Interviewer: An arginine on a target loop sits where the antibody's heavy and light chains meet. It belongs to an ArsR family transcriptional regulator from Tistrella, possibly just one domain of it.

The target sequence is: MTERDLTDRMDPAAGRRLAILRILIDQDGAANESVIGTNLWALQYRGLASAPDTVRADLDHLRDAGLVRTDWYRGMVMGAEITPRGRLYLRRQVPAVPGVAYPLIGD

The starting antibody Fv is: VH: QVQLQQSGAELVRPGTSVKISCKASGYRFANGLTGWVKQRPGHGLEWIGDIDPFDRETNYNEKFKGKATLTADTSSSTAYMQLSSLTSEDSAVYFCATWRVRREYWGQGTTLTVSS VL: DIQMTQSSSSFSVSLGDRTTITCKASEDISNKVAWFQQKPGNAPRLLISGASRLQTGVPSRFSGSGSGKDYTLSITSLQTEDVATYYCQQTYNPTGTFGGGTKLEIK

Folding the sequences together gives this model.
């Protein structure tokens, strides 16, 4: 059973938000909402779970937790960049935050 | 070093088409939003539109629908703008730019002269 | 179409002074305003997005404010390198209307 499968059973939104941090790492630290949504879809977050409004709400959550910075390109397209704290979160070197799954040891 | 390098100046006849390129280097092209601006002498700046290079979704200023066509090729990290049915009103300097979180970069501009 | 009006086409200011440049939208644009600086022969430079968000690398003497239809760009302690033309832009819809520009000169 993968980390994603385990997390999705307990809190699908929290697992999705952790996946966004990993997507940002894979994208050299930053991505726009279309890249994030497509990668979430590929990770089997389908339908509304990868829709633009859901991605935007997840990015707001991650920003409020200090794990990403966000910006609105042209006021119309949202982008995000992982913060140093977000990178430490993926290494379990800062405390878990509400609404974001905590990486399993060995991840 | 992020760089946007635009194709060179163009001198063309009315009624023809031209394709201006904007080659990106030093960043992941697909992660930014690429936009285009027109500047005629004495007319300030006009926004043409933008393209998300990843999914190729476009947003056009309505004034430029049918005039401008924006495309992107992620394999070559290049955005393109084709201008069709050229008239003297299309003579301008055209800039490309990329918008990224907390950063913005511009090409050097491409001068288009439409002359009969 | 949303119109963006910059009331002054040009004016002169003394070094070290504070100045403001105004921009009025024809309708409420919900802080979807960008401010650009352009020097002759150069591409525009984004200073402010979202009415008040200062961009990376822009000196803190620049600030933006406003709401509804009325927006301002402020420059405190004017420097010689601030001689340029300044444009506002609405980022509320894809038209992306620019104001006519305000040319700033040193007395």
């Amino acid at each position: 059973m993968t980390e994603r499968d385990l997390t999705d059973r307990m809190d699908p939104a929290a697992g999705r938000r952790l996946a966004i941090l990993r997507i940002l790492i894979d994208q050299d630290g930053a991505a726009n909402e279309s890249v994030i949504g497509t990668n979430l879809w590929a990770l089997q977050y389908r339908g509304l779970a990868s829709a633009p409004d859901t991605v935007r709400a997840d990015l707001d959550h991650l920003r409020d937790a200090g794990l990403v910075r966000t910006d609105w390109y042209r006021g119309m397209v949202m982008g995000a960049e992982i913060t140093p704290r977000g990178r430490l979160y993926l290494r379990r070197q800062v405390p878990a935050v509400p609404g974001v799954a905590y990486p399993l040891i060995g991840d | 070093q992020v760089q946007l390098q635009q194709s060179g100046a163009e001198l063309v006849r009315p009624g023809t088409s031209v394709k201006i390129s904007c080659k990106a280097s030093g960043y992941r092209f697909a992660n930014g939003l690429t936009g285009w601006v027109k500047q005629r002498p004495g007319h300030g700046l006009e926004w043409i539109g933008d393209i998300d290079p990843f999914d190729r979704e476009t947003n056009y200023n309505e004034k430029f629908k049918g005039k401008a066509t924006l495309t992107a090729d992620t394999s070559s990290s290049t955005a393109y703008m084709q201008l069709s049915s050229l008239t003297s009103e299309d003579s301008a300097v055209y800039f490309c730019a990329t918008w990224r979180v907390r950063r913005e970069y511009w090409g050097q501009g491409t001068t288009l002269t439409v002359s009969s | 179409d949303i119109q963006m009006t910059q009331s002054s086409s040009s004016f002169s200011v003394s070094l070290g002074d504070r100045t403001t440049i105004t921009c009025k939208a024809s309708e409420d644009i919900s802080n979807k305003v960008a401010w650009f600086q352009q020097k002759p022969g150069n591409a525009p430079r984004l200073l402010i997005s979202g009415a008040s968000r200062l961009q990376t690398g822009v000196p803190s003497r620049f600030s933006g404010s406003g709401s509804g239809k009325d927006y301002t760009l402020s420059i405190t302690s004017l420097q010689t390198e601030d001689v340029a033309t300044y444009y506002c832009q609405q980022t509320y819809n894809p038209t992306g209307t620019f104001g006519g520009g305000t040319k700033l000169e040193i007395k």

How should we read what follows?

Designer: Every structure and every effect on binding here comes from calculation, not measurement. H: and L: mark the antibody's heavy and light chains, each numbered sequentially, and unprefixed residues, like that arginine, Arg74, are the target's. Each step is compared with the reference, the best design so far.

Interviewer: What happens with H:Phe54 to His, in CDR-H2, and L:Asn93 to Lys, in CDR-L3?

Designer: Computed binding goes up, and the pair enters the reference. Histidine keeps phenylalanine's packing against helix residues Ser34, Val35 and Thr38, and adds a hydrogen bond to Thr38. A polar ring plausibly suits this partly polar surface. H:Arg28 also gains a salt bridge with Asp28, while L:93 only grazes Met76 either way. Neither mutation can be credited alone.

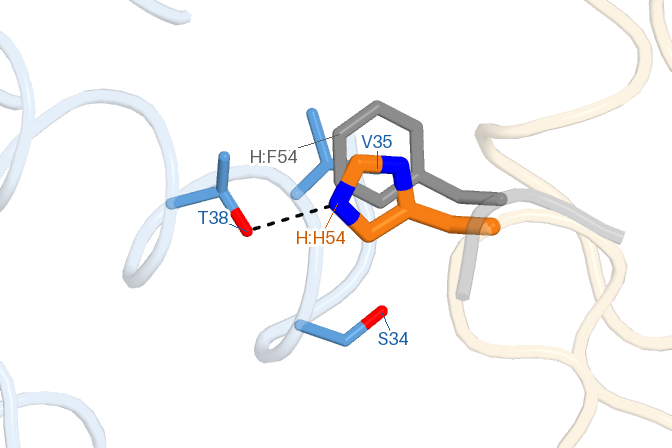
H:Phe54 to His beside Ser34, Val35 and Thr38, with the old side chain gray, the new one orange and target residues blue. Each close-up shows one of several predicted models, with close polar atoms joined by dashes; the text follows the consensus of the predictions, so the two can differ.

Interviewer: And H:Leu33 to Phe with L:Lys32 to Leu, in each chain's first CDR?

Designer: Predicted binding is about the same, so the reference stays. Phenylalanine keeps leucine's contact with Tyr73 and Val77 but loses Arg74. H:Asp50 gains a hydrogen bond to Tyr73 while H:Asp52 loses its bond to Asn32, so gains and losses may cancel. L:32 remains peripheral.

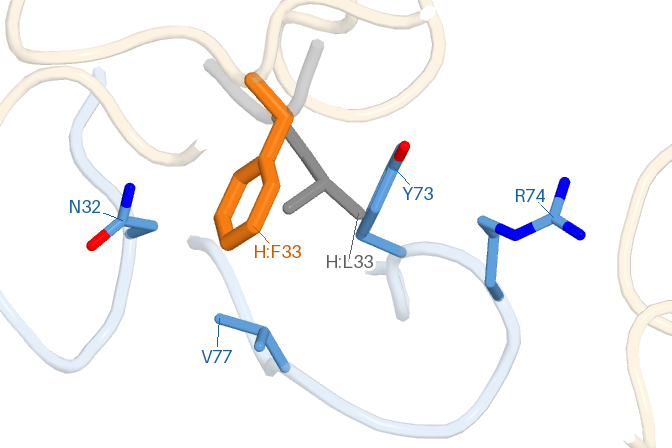
H:Leu33 to Phe with Asn32, Tyr73, Arg74 and Val77.

Interviewer: What about H:Trp99 to Leu, in CDR-H3, with L:Gln89 to Tyr, in CDR-L3?

Designer: The calculation strongly disfavors them, and they are dropped. In the reference, tryptophan lies against Tyr73 and Arg74, and glutamine hydrogen-bonds to Arg74. The variant has no reliable modelled arrangement, so its contacts are unknown. Losing the broad ring or crowding Arg74 with tyrosine could be responsible.

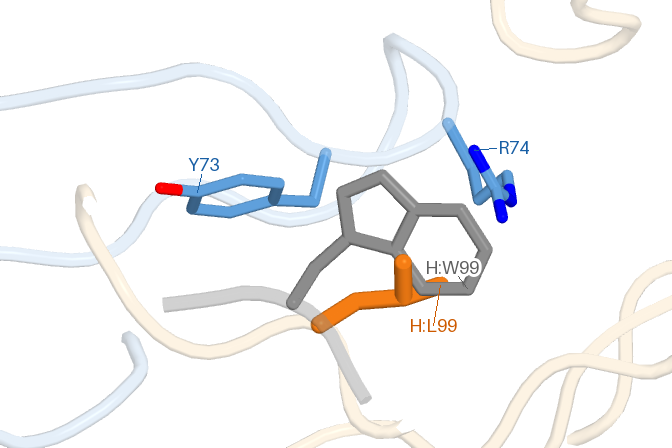
H:Trp99 to Leu with Tyr73 and Arg74.

Interviewer: What does H:Leu33 to Phe do alone?

Designer: Computed binding hardly moves, and leucine stays. The ring again keeps Tyr73 and Val77 and gives up Arg74, this time reaching Asn32. The position seems to accept either hydrophobic side chain, with no reward for extra bulk.

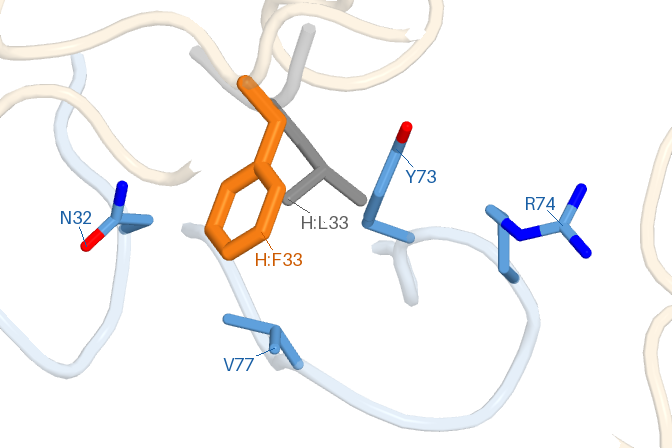
H:Leu33 to Phe among Asn32, Tyr73, Arg74 and Val77.

Interviewer: Next is H:Val101 to Leu, in CDR-H3, with framework mutation L:Ser49 to Phe.

Designer: This is a far poorer predicted binder, so neither is kept. Valine nestles against Arg69, Asp71, Tyr73, Ala80 and Glu81 on the target's strands, its backbone hydrogen-bonded to Tyr73. The serine has no lasting contact. The variant cannot be placed with confidence; either larger side chain might overfill the space.

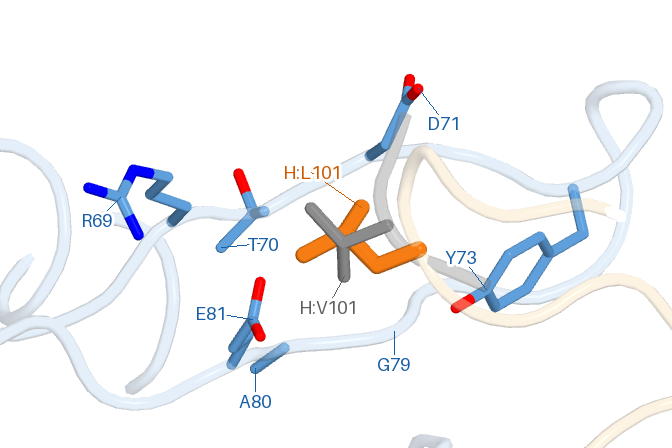
H:Val101 to Leu with Arg69, Thr70, Asp71, Tyr73, Gly79, Ala80 and Glu81.

Interviewer: And H:Thr34 to Asn, in CDR-H1?

Designer: It is predicted to strengthen binding and joins the reference. Neither residue makes a persistent target contact, so the contacts do not explain the gain. An effect on loop shape is only a guess.

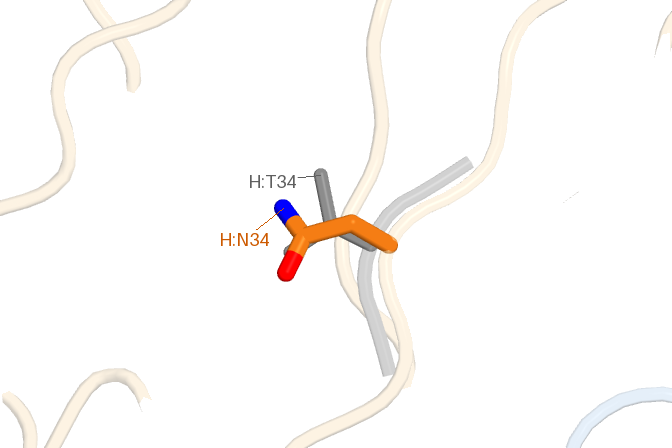
H:Thr34 to Asn, with no target residue close enough to draw.

Interviewer: How about H:Arg102 to Glu, in CDR-H3, with L:Ser49 to Asn?

Designer: The pair is favored by the calculation and carried forward. Glutamate keeps the backbone hydrogen bond to Asp71 and adds a salt bridge with Arg69, which an arginine would tend to repel. Where serine only brushed Asp71, asparagine hydrogen-bonds to it and to the backbone of Trp72. H:Arg103 also regains its starting salt bridge with Glu81. Both mutations look complementary to this strand, though their shares are unknown.

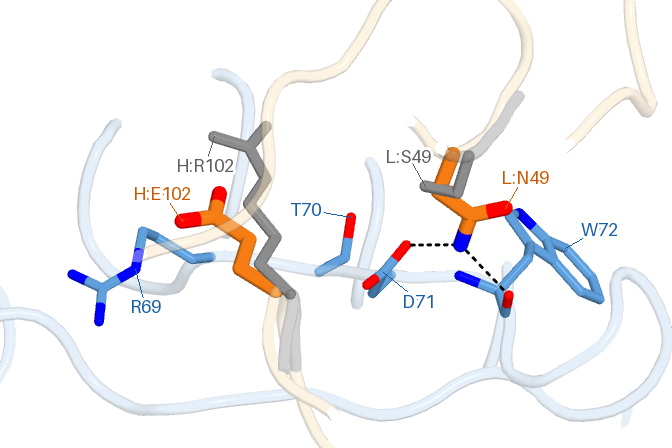
H:Arg102 to Glu and L:Ser49 to Asn with Arg69, Thr70, Asp71 and Trp72.

Interviewer: What comes of H:Val101 to Ser with L:Pro94 to Asn, in CDR-L3?

Designer: Computed binding goes down sharply, and the reference stands. Serine keeps the backbone bond to Tyr73 and hydrogen-bonds to Glu81, but most of valine's packing disappears. Asparagine loses proline's contact with Met76. The bonds from H:Glu102 to Asp71 and L:Asn49 to Trp72 go too. A new hydrogen bond apparently cannot repay these losses.

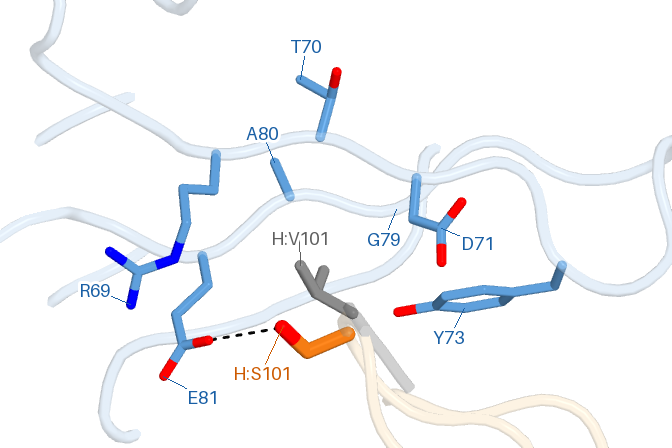
H:Val101 to Ser with Arg69, Thr70, Asp71, Tyr73, Gly79, Ala80 and Glu81.

Interviewer: And H:Arg100 to Gly, also in CDR-H3?

Designer: Predicted binding is essentially unchanged, so arginine remains. It only skims Ala30, Asp71 and Tyr73, and glycine still skims the last two. This side chain seems to contribute little.

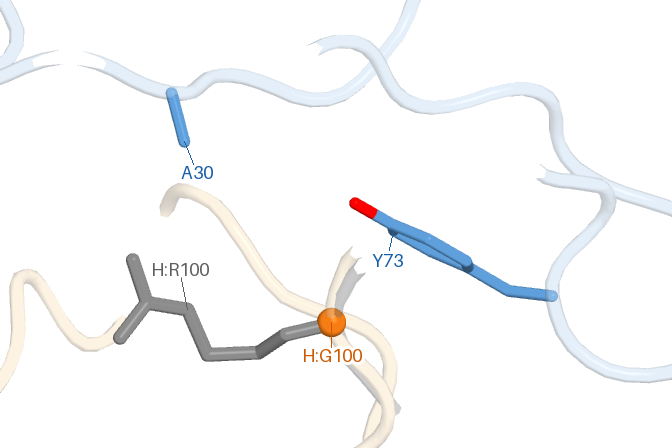
H:Arg100 to Gly with Ala30 and Tyr73.

Interviewer: Then H:Asp55 to Ser, in CDR-H2, with H:Glu104 to Asp, in CDR-H3?

Designer: That gives a better predicted binder, which becomes the reference. H:55 is marginally in touch with Ser34 before and after, and H:104 has no stable contact in either form. The contacts leave this gain unexplained.

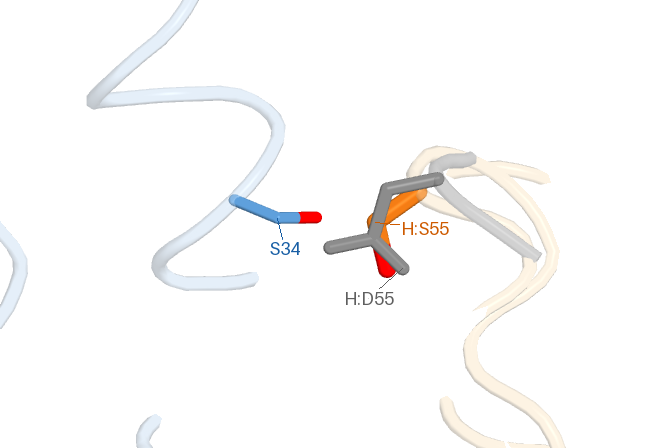
H:Asp55 to Ser beside Ser34.

Interviewer: What about H:Asp52 to Phe with H:His54 to Phe, both in CDR-H2?

Designer: The variant is predicted to bind much more weakly and is set aside. Aspartate's hydrogen bonds to Asn32 and Ser34 give way to packing against Val77. At H:54, phenylalanine still meets Val35 and Thr38 but loses Ser34 and the Thr38 hydrogen bond. Greasy rings probably leave these polar groups poorly partnered.

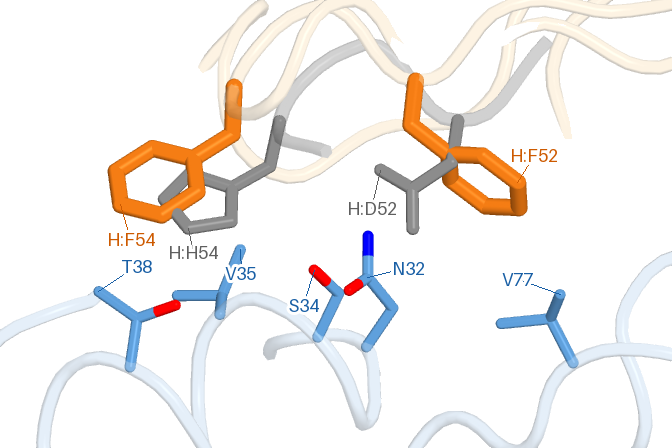
H:Asp52 to Phe and H:His54 to Phe with Asn32, Ser34, Val35, Thr38 and Val77.

Interviewer: And H:Gly32 to Phe, in CDR-H1, with H:Asp52 to Ile?

Designer: They are predicted to weaken binding greatly, and both are discarded. Phenylalanine settles against Ala30, Ala31 and Tyr73, but glycine's backbone bond to Asn32 is lost. Isoleucine again trades aspartate's hydrogen bonds for Val77. Both variants lacking H:Asp52 suggest that it matters, although each carries a second mutation.

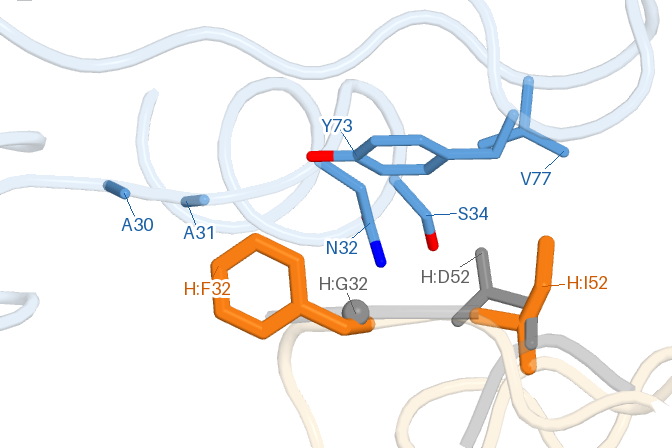
H:Gly32 to Phe and H:Asp52 to Ile with Ala30, Ala31, Asn32, Ser34, Tyr73 and Val77.

Interviewer: How does H:Arg100 to Lys fare with L:Tyr92 to Lys, in CDR-L3?

Designer: The calculation shows no real preference, so the reference holds. H:100 still lightly touches Asp71 and Tyr73, and L:92 still grazes Met76. Such glancing contacts probably explain the tolerance.

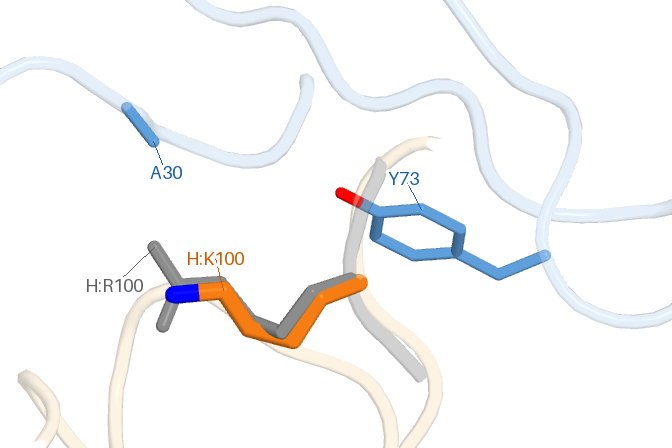
H:Arg100 to Lys with Ala30 and Tyr73.

Interviewer: What of L:Arg53 to Glu, in CDR-L2, with L:Gly96 to Asn, in CDR-L3?

Designer: Computed binding falls steeply, and neither is adopted. Arginine's salt bridge with Asp71 becomes a close meeting of negative charges, and H:Arg103 loses its bridge to Glu81. Asparagine hydrogen-bonds to Arg74, which glycine scarcely reached. Repulsion is a plausible cause, but the added bulk at L:96 may contribute.

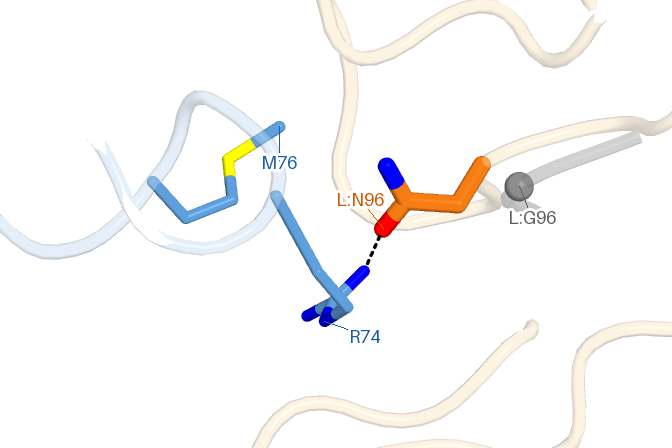
L:Gly96 to Asn with Arg74 and Met76.

Interviewer: And H:Asp50 to Asn, in CDR-H2, with L:Arg53 to Asp?

Designer: The pair is disfavored by the calculation and left out. Neutral asparagine loses the salt bridge with Arg74, retaining only faint contact there and with Met76. Aspartate at L:53 loses the Asp71 bridge and finds no steady partner. Either lost charge pairing could account for the drop.

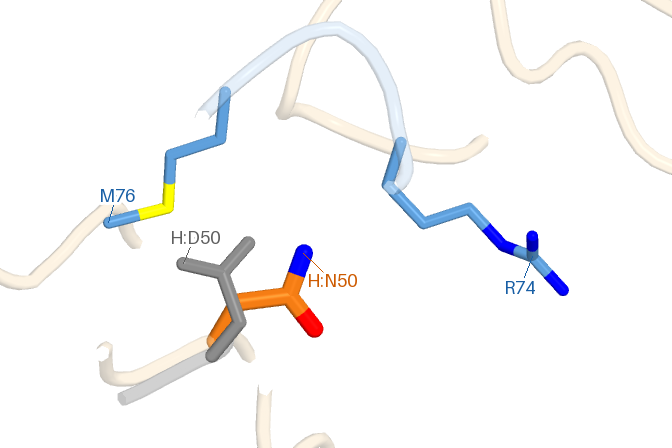
H:Asp50 to Asn with Arg74 and Met76.

Interviewer: What does L:Tyr92 to Lys do by itself?

Designer: Predicted binding stays about level, and tyrosine is retained. Its slight contact with Met76 vanishes. So do the salt bridges from H:Glu102 to Arg69 and H:Arg103 to Glu81, along with the like-charge approach of H:Arg103 to Arg69. Those bridges may therefore be less decisive than they look.

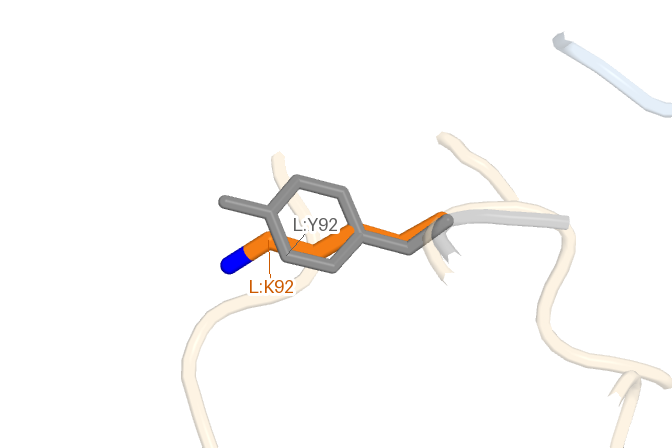
L:Tyr92 to Lys, with no target residue near enough to draw.

Interviewer: Which design is best overall?

Designer: The one combining H:Thr34 to Asn, H:Phe54 to His, H:Asp55 to Ser, H:Arg102 to Glu, H:Glu104 to Asp, L:Ser49 to Asn and L:Asn93 to Lys. It is predicted to bind far more tightly than the start, with a confidently modelled interface.

Its sequence is: VH: QVQLQQSGAELVRPGTSVKISCKASGYRFANGLNGWVKQRPGHGLEWIGDIDPHSRETNYNEKFKGKATLTADTSSSTAYMQLSSLTSEDSAVYFCATWRVERDYWGQGTTLTVSS VL: DIQMTQSSSSFSVSLGDRTTITCKASEDISNKVAWFQQKPGNAPRLLINGASRLQTGVPSRFSGSGSGKDYTLSITSLQTEDVATYYCQQTYKPTGTFGGGTKLEIK

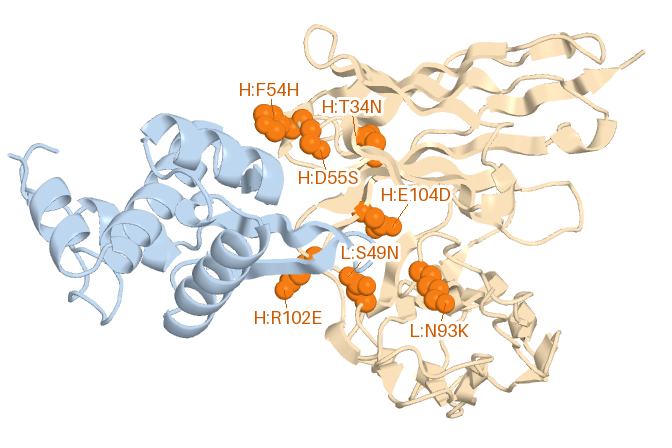
The whole final complex, with the target pale blue, the binder pale orange and side chains that differ from the start as orange spheres.

Interviewer: So what does this target want from a binder?

Designer: Around Tyr73 and Arg74, the predictions favor an acid at H:50, a broad aromatic at H:99 and a hydrophobic residue at H:33. Along the strands, they favor compact valine at H:101, a positive L:53 and a polar L:49 facing Asp71, proline at L:94 against Met76, and perhaps an acid at H:102. Toward Asn32 and the helix, they favor glycine at H:32, aspartate at H:52 and histidine at H:54. H:100 and L:92 are tolerant, and the preference for asparagine at H:34 is unexplained.

Most of these preferences come from paired mutations, so they remain inferences. The predictions argue against resizing H:Val101, shrinking H:Trp99, putting an acid at L:53, or replacing hydrogen-bonding residues near Asn32 and Ser34 with hydrophobic bulk.